User: How does a binder grip a site where a helix, mixing greasy and charged side chains, lies beside a proline-rich loop? The target is a DUF2188 domain-containing protein from Actinomycetes, possibly just one domain of it, and the binder is a nanobody.

Target sequence: MTWYWRFLDPDGELMKDDDGGPAGRGVEFPTQSDAESWIGEHWRHLAESGVDSVILYEDERQVYGPMSLQPPE

Starting nanobody: QVQLQESGGGLVQAGGSLRLSCAASGNTSSIVRMGWYRQAPGKEREFVAGIFFGVTYYADSVKGRFTISRDNAKNTVYLQMNSLKPEDTAVYYCAALTRYSSPYYWGQGTQVTVSS

Computed backbone of the complex, before any changes:
């Protein structure tokens, strides 16, 4: 089982890396807790890089999201 | 649905300490982010401290003086406020976000007054 995030821009579009694949591909976690802790550590950098929301996946299954990285109003 | 209730506010002299509590009830297992905001009279509400998936972060104005913590068993977040200054006087609000990108939930606020 492989846990990972996908990142959406402010328009709700999947963000891509330089190779045209999903941004953050190759950053994978063995557990949901590891994936969630990683977001807690990196959300500010992600938001500064243009990430508006994130979706959590386990293999092919969407677990939850989009979850906003934005502060309240 | 999530409900938040703050407590622990009051009057304290400059240099003193207070501990605020924010108890969450309802669908608390969905909460991924909690934090404290404050609003002084005539000013806009401002961020104080937060915790997101167990990682804490602070406004520069309170770093080193305030500490946020969470007791998951009690669904309660705390704000330990030390070395209080008159400038910390405000209504303090607790806020929470669930993993489903819902609007933030807000408490009713608790008054903190720091006298010189």
């Amino acid at each position: 089982m492989t846990w990972y995030w996908r990142f959406l821009d402010p328009d709700g579009e999947l963000m891509k890396d330089d190779d045209g694949g999903p941004a953050g591909r190759g950053v994978e976690f063995p557990t949901q807790s590891d994936a969630e802790s990683w977001i807690g550590e990196h959300w500010r950098h992600l938001a500064e890089s243009g990430v508006d929301s994130v979706i959590l996946y386990e293999d092919e299954r969407q677990v939850y999201g989009p979850m906003s990285l934005q502060p309240p109003e | 649905q999530v409900q938040l209730q703050e407590s622990g506010g009051g009057l304290v002299q400059a240099g003193g300490s207070l501990r605020l509590s924010c108890a969450a009830s309802g669908n608390t297992s969905s909460i991924v982010r909690m934090g404290w905001y404050r609003q002084a009279p005539g000013k806009e509400r401002e961020f104080v401290a937060g915790i997101f998936f167990g990682v804490t972060y602070y406004a520069d104005s309170v770093k080193g003086r305030f500490t946020i913590s969470r007791d998951n068993a009690k669904n309660t977040v705390y704000l330990q406020m030390n070395s209080l200054k008159p400038e910390d006087t405000a209504v303090y609000y607790c806020a929470a976000l669930t993993r489903y990108s819902s609007p933030y939930y807000w408490g009713q606020g608790t008054q903190v007054t720091v006298s010189s």

Model: It has to cover nonpolar surface while leaving polar groups access to water or a partner. All structures and binding effects here are computed estimates that only experiments could confirm. Numbering runs sequentially along each chain, with no antibody scheme.

The nanobody starts with CDR2 against the target's helix, from Glu36 to Arg44. CDR3 follows the target's Tyr64 and the loop beyond it, where the nanobody's framework residues Tyr37 and Trp106 meet target Pro72. Each design is compared with the incumbent, the best so far.

User: Could you say whether Val55→Ile/Ser101→Gly is favourable for binding?

Model: No, it is predicted to be strongly unfavourable. In the incumbent, Val55 of CDR2 rests on the target's Gly40 and Glu41, and Ser101 of CDR3 hydrogen-bonds to the backbone of target Pro66. The variant has no reliable bound pose. Isoleucine may crowd the helix, while glycine removes a hydroxyl and loosens the loop. Either could be responsible.

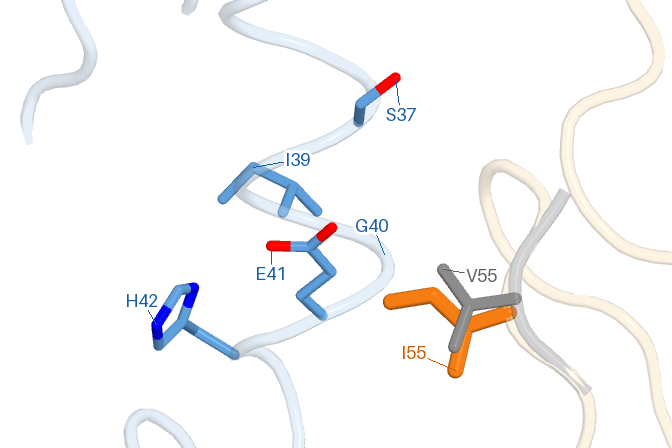
Val55→Ile overlaid on the incumbent's pose near target Gly40 and Glu41, with the old side chain gray, the new one orange and target residues blue. Dashes in these pictures mark polar contacts in a single prediction; the text follows the consensus of the predictions, so the two can differ.

User: Any binding benefit from Val55→His/Arg99→Tyr?

Model: None, the pair is a large predicted liability. The incumbent's Arg99, in CDR3, lies against target Tyr64, but this variant cannot be placed with confidence. Target Gly40 has no side chain, so Val55 approaches the helix closely, and a bigger, polar ring may not fit. This design alone cannot separate the replacements.

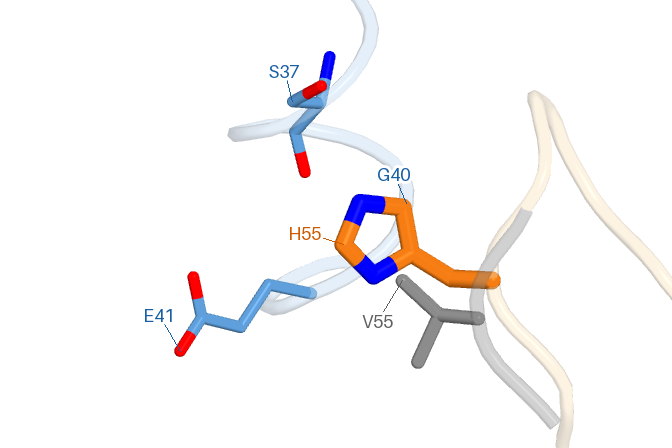
Val55→His beside target Ser37, Gly40 and Glu41.

User: Say we engineer in Phe52→Tyr/Phe53→Leu. Gain, loss or no real change?

Model: A large predicted loss. These CDR2 rings form the hydrophobic centre of the interface: Phe52 touches the target's Ile39, Trp43, Met67 and Leu69, and Phe53 its Glu36, Ile39 and Met67. No convincing complex remains. Tyrosine may bury an unpartnered hydroxyl, and leucine offers less flat surface for packing.

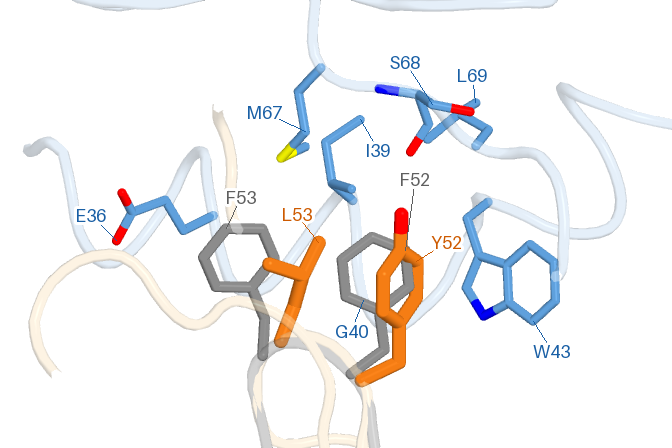
Phe52→Tyr/Phe53→Leu overlaid on the incumbent's pose, among target Glu36, Ile39, Trp43, Met67 and Leu69.

User: Is Tyr57→Gln a favourable change?

Model: No, it is computed to be much worse. Tyr57 in CDR2 leans on the target's Trp43 and Arg44, and with glutamine the docking becomes uncertain. An aromatic face suits both an indole and a positively charged guanidinium, and a flexible amide probably cannot stand in for it.

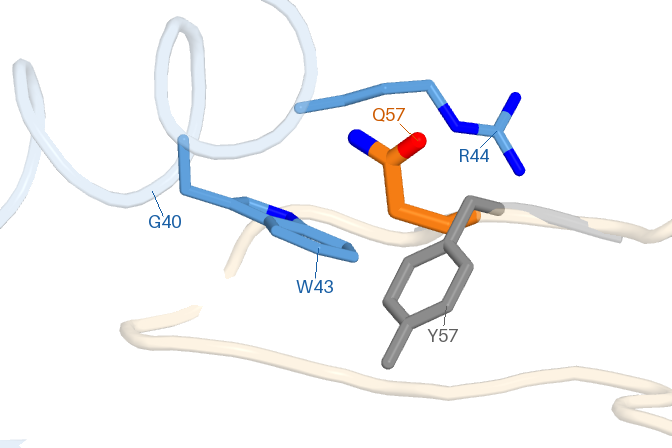
Tyr57→Gln near target Gly40, Trp43 and Arg44.

User: Does binding benefit from Arg33→Val?

Model: No, it is a major liability in the predictions. Arg33 of CDR1 packs against target Trp43 and hydrogen-bonds to the backbone of target Gln70, bridging helix and loop. The valine variant finds no dependable pose, plausibly because its short side chain has neither the reach nor a hydrogen-bond donor.

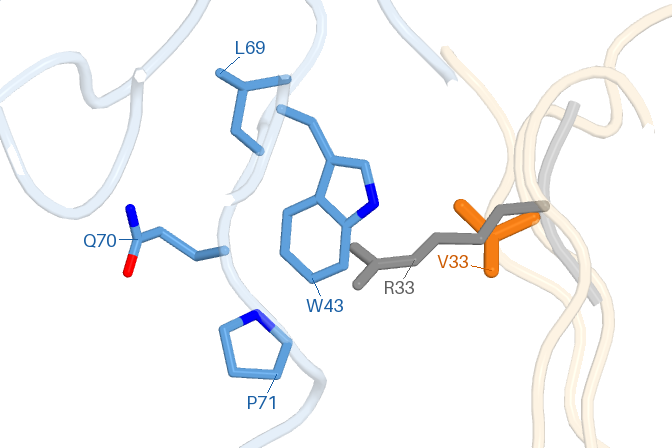
Arg33→Val overlaid on the incumbent's pose near target Trp43, Leu69 and Gln70.

User: Suppose we make Ser101→Asn/Tyr104→Trp. Gain, loss or no real change?

Model: A predicted gain, and this becomes the incumbent. Asn101 packs against target Pro66, whose backbone the serine hydrogen-bonded. Tyr104, also in CDR3, bonded to the target's Gln70 backbone and touched its Pro71 and Pro72, whereas Trp104 keeps only Pro72. A broad indole against a proline ring may outweigh the lost bonds, but neither replacement can claim the credit alone.

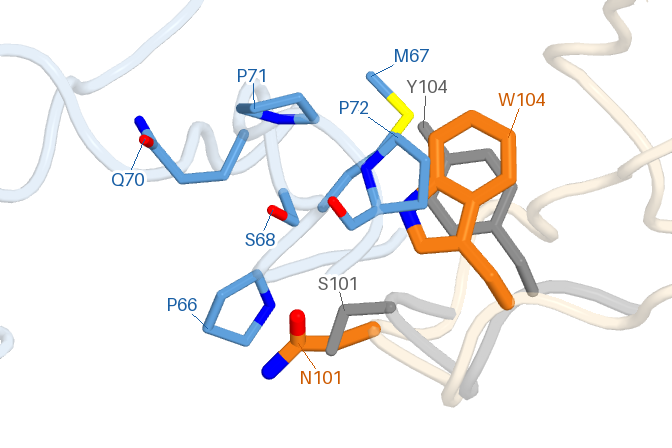
Ser101→Asn/Tyr104→Trp along target Pro66, Gln70, Pro71 and Pro72.

User: Would Tyr100→His/Asn101→Ser be favourable?

Model: It is predicted to be neutral, neither favourable nor harmful, so the incumbent stays. In CDR3, Tyr100 only grazes the target's Tyr64 and Pro66, while His100 settles against Tyr64. Meanwhile, serine at 101 merely brushes the proline that asparagine packs on. The shifts may cancel, or both may matter little.

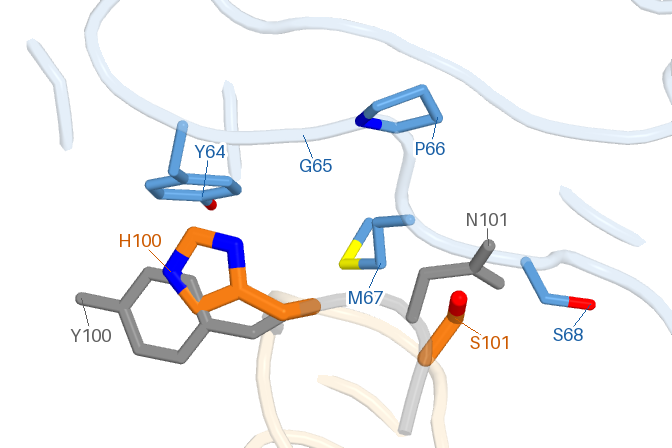
Tyr100→His/Asn101→Ser beside target Tyr64, Gly65 and Pro66.

User: Is there any benefit from Phe52→Trp/Leu97→Ser?

Model: None, the modelled penalty is large. The variant has no trustworthy pose. Tryptophan may overfill the space Phe52 occupies among the target's Ile39, Trp43, Met67 and Leu69. Leu97 in CDR3 hardly reaches target Ser68, though it could help support its own loop.

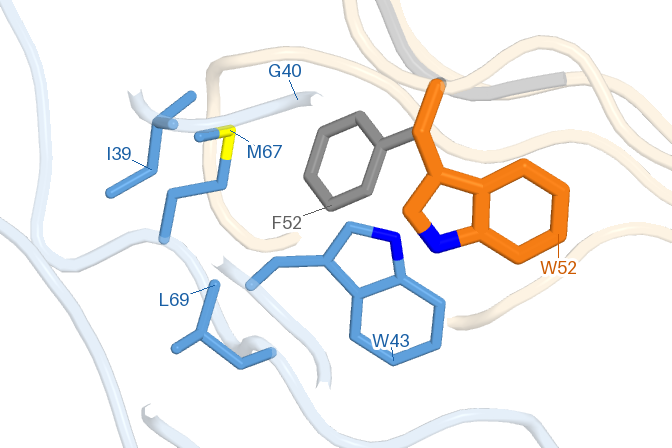
Phe52→Trp, with target Ile39, Trp43, Met67 and Leu69.

User: With Leu97→Trp, is it gain, loss or no real change?

Model: A heavy predicted loss. Tryptophan turns leucine's glancing touch on target Ser68 into real packing, but the nanobody's Arg45 loses a hydrogen bond to the backbone of target Glu73. The larger ring may shift how the partners sit, so a closer local contact need not help the whole.

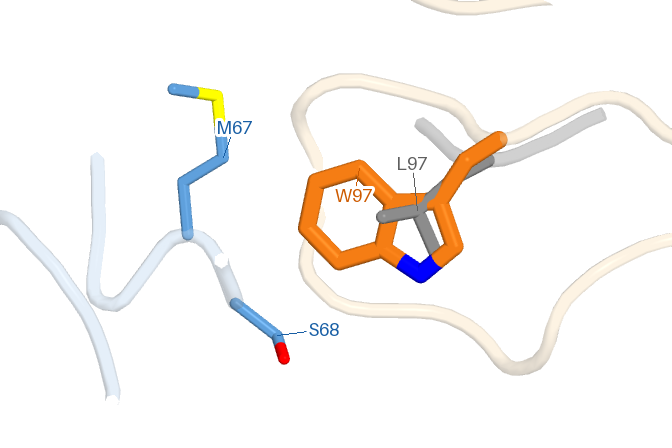
Leu97→Trp beside target Met67 and Ser68.

User: Could you say whether Thr56→Pro is favourable?

Model: Yes, it is predicted to be favourable and joins Asn101 and Trp104 in the incumbent. Neither residue at this CDR2 position touches the target consistently, so contacts do not explain it. Proline restricts the backbone and might steady the nanobody's neighbouring Val55 and Tyr57.

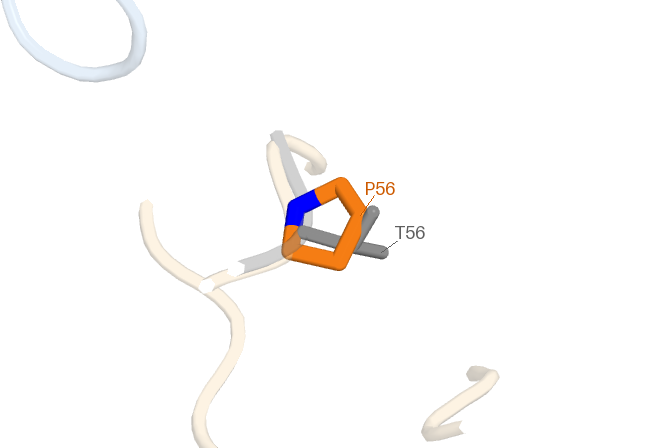
Thr56→Pro, with no target residue near enough to draw.

User: Any binding benefit from Phe52→Tyr/Leu97→Val?

Model: None, it is a severe predicted liability, with no well-defined complex. Valine shortens a side chain that only skims target Ser68, and tyrosine brings a hydroxyl toward the target's nonpolar Ile39, Met67 and Leu69. Both designs containing Tyr52 fare badly, which casts suspicion on it, though each carries another replacement.

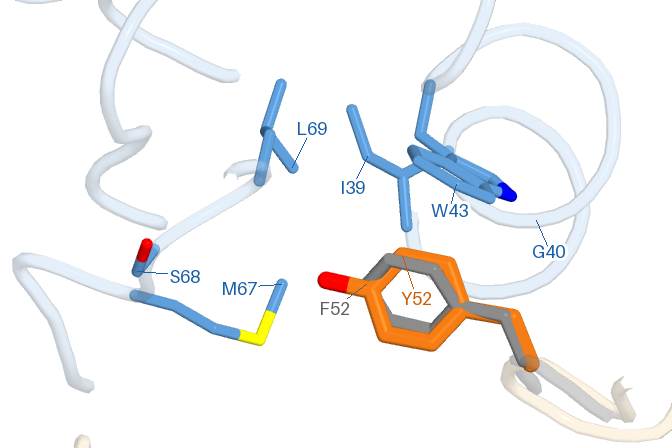
Phe52→Tyr among target Ile39, Trp43, Met67 and Leu69.

User: Say we introduce Phe53→Trp. Gain, loss or no real change?

Model: A large computed loss. Phenylalanine fits against the target's Glu36, Ile39 and Met67, whereas tryptophan leaves the binding mode unresolved. Both are aromatic and hydrophobic, so size and shape are the likely problem.

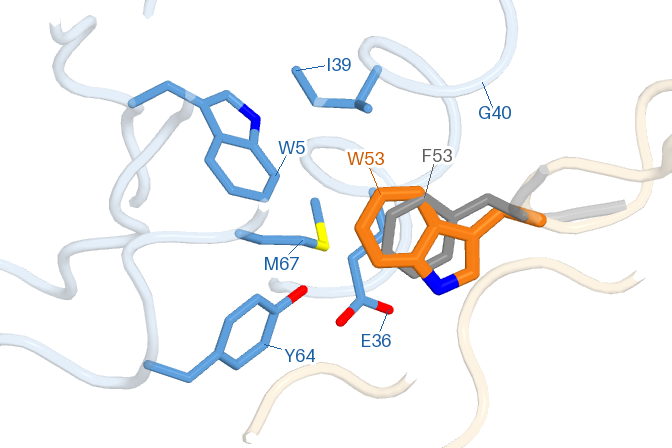
Phe53→Trp overlaid on the incumbent's pose, near target Trp5, Glu36, Ile39, Tyr64 and Met67.

User: Is Phe52→Trp favourable on its own?

Model: No, it is predicted to be very unfavourable. Phenylalanine's packing on the target's Ile39, Trp43, Met67 and Leu69 again gives way to an uncertain pose. Tryptophan therefore does damage without Ser97, and the space seems sized for a plain phenyl ring.

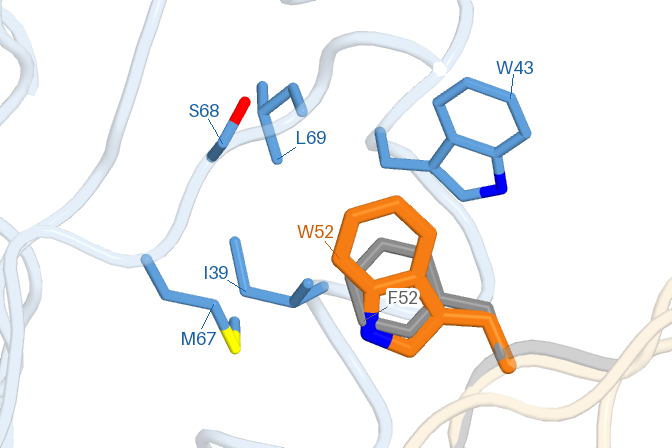
Phe52→Trp surrounded by target Ile39, Trp43, Met67 and Leu69.

User: Does Arg33→Tyr bring any benefit?

Model: None, it carries a large predicted cost. Tyrosine keeps the contact with target Trp43 but drops the bond to the target's Gln70 backbone, and the interface rearranges. The nanobody's Phe47 now meets target Trp43 and Arg44, and its Phe52 trades target Ile39 for Gly40. Its Tyr37 leaves target Pro72, and its Tyr57 leaves target Trp43. Together with the valine result, this suggests that arginine's link between helix and loop holds the binder in register.

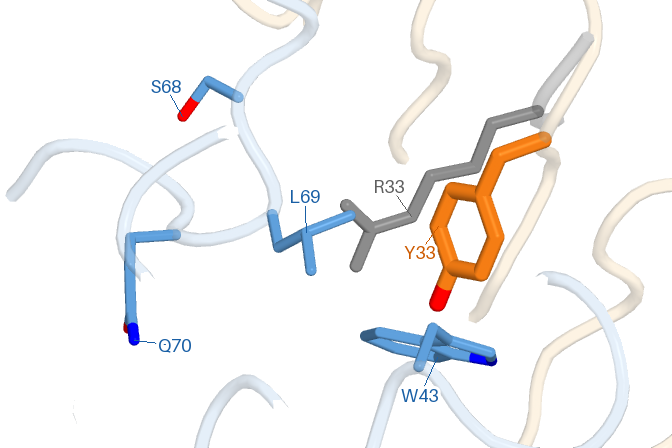
Arg33→Tyr near target Trp43, Leu69 and Gln70.

User: Suppose we make Arg99→Tyr alone. Gain, loss or no real change?

Model: No real change is predicted, and the incumbent stays. Tyrosine lies on target Tyr64 as arginine does, while the nanobody's Tyr100 loses its contact there. The positive charge seems dispensable. That points to His55 as the trouble in Val55→His/Arg99→Tyr, although that design had a different background.

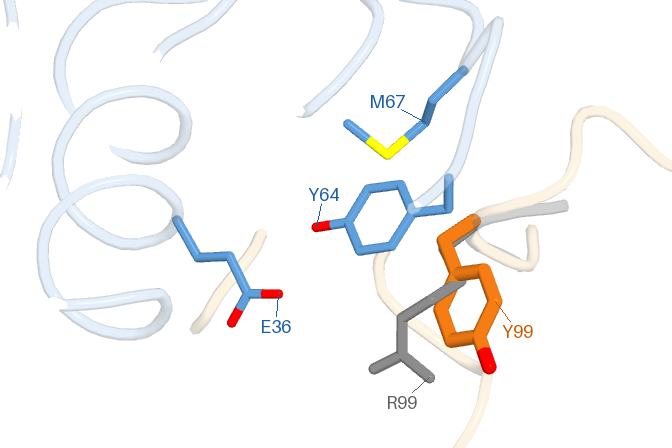
Arg99→Tyr near target Glu36, Tyr64 and Met67.

User: Would Ser102→Asn be a favourable change?

Model: Yes, the prediction is favourable, and it is carried forward. Neither side chain at this CDR3 position makes lasting contact with the target, and the nanobody's Tyr100 stops packing on target Tyr64. The contacts leave the gain unexplained, though asparagine might suit the loop's conformation better.

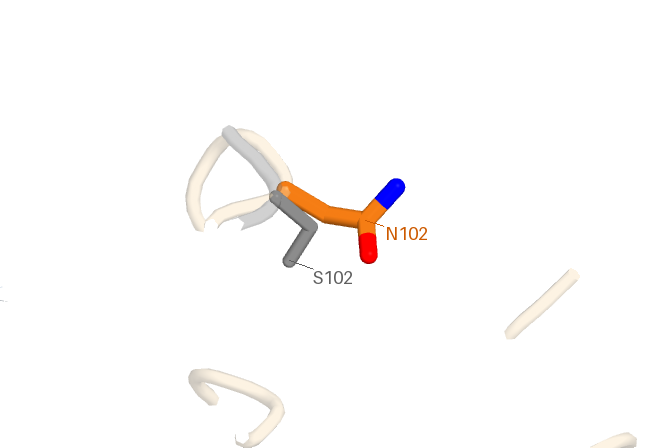
Ser102→Asn, with no target residue close enough to show.

User: Which design is best overall?

Model: The one carrying Thr56→Pro/Ser101→Asn/Ser102→Asn/Tyr104→Trp. It is predicted to bind far better than the starting nanobody, and its interface is modelled with confidence.

Final nanobody: QVQLQESGGGLVQAGGSLRLSCAASGNTSSIVRMGWYRQAPGKEREFVAGIFFGVPYYADSVKGRFTISRDNAKNTVYLQMNSLKPEDTAVYYCAALTRYNNPWYWGQGTQVTVSS

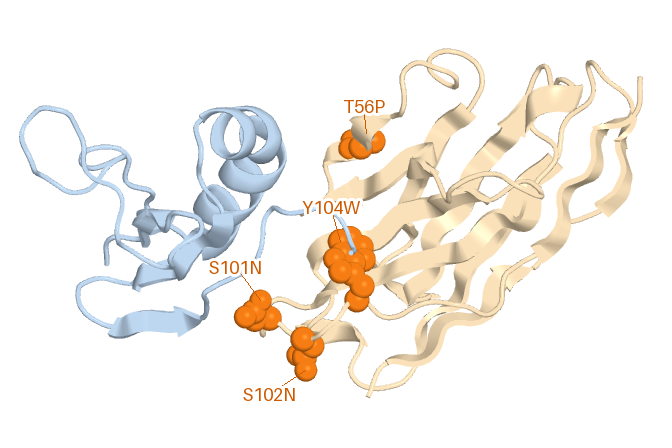
The whole final complex, with the target pale blue, the binder pale orange and side chains that differ from the start as orange spheres.

User: So what does this target want from a binder?

Model: The predictions favour binder phenylalanines at 52 and 53 over the target's Ile39 and Met67, an aromatic Tyr57 against its Trp43 and Arg44, and Arg33 spanning its Trp43 and the Gln70 backbone. A compact Val55 seems to suit target Gly40, though that evidence comes from paired replacements.

Along the target's loop, they favour binder Asn101 on Pro66 together with Trp104 on Pro72, which the binder's Tyr37 and Trp106 also cover. Binder position 99 accepts arginine or tyrosine against target Tyr64. Pro56 and Asn102 help without steady contact, perhaps by shaping the binder's loops.

In the binder, the predictions argue against tryptophan at 52, 53 or 97, glutamine at 57, valine or tyrosine at 33 and, less certainly, tyrosine at 52. They favour preserving the snug central fit and making changes around its edges.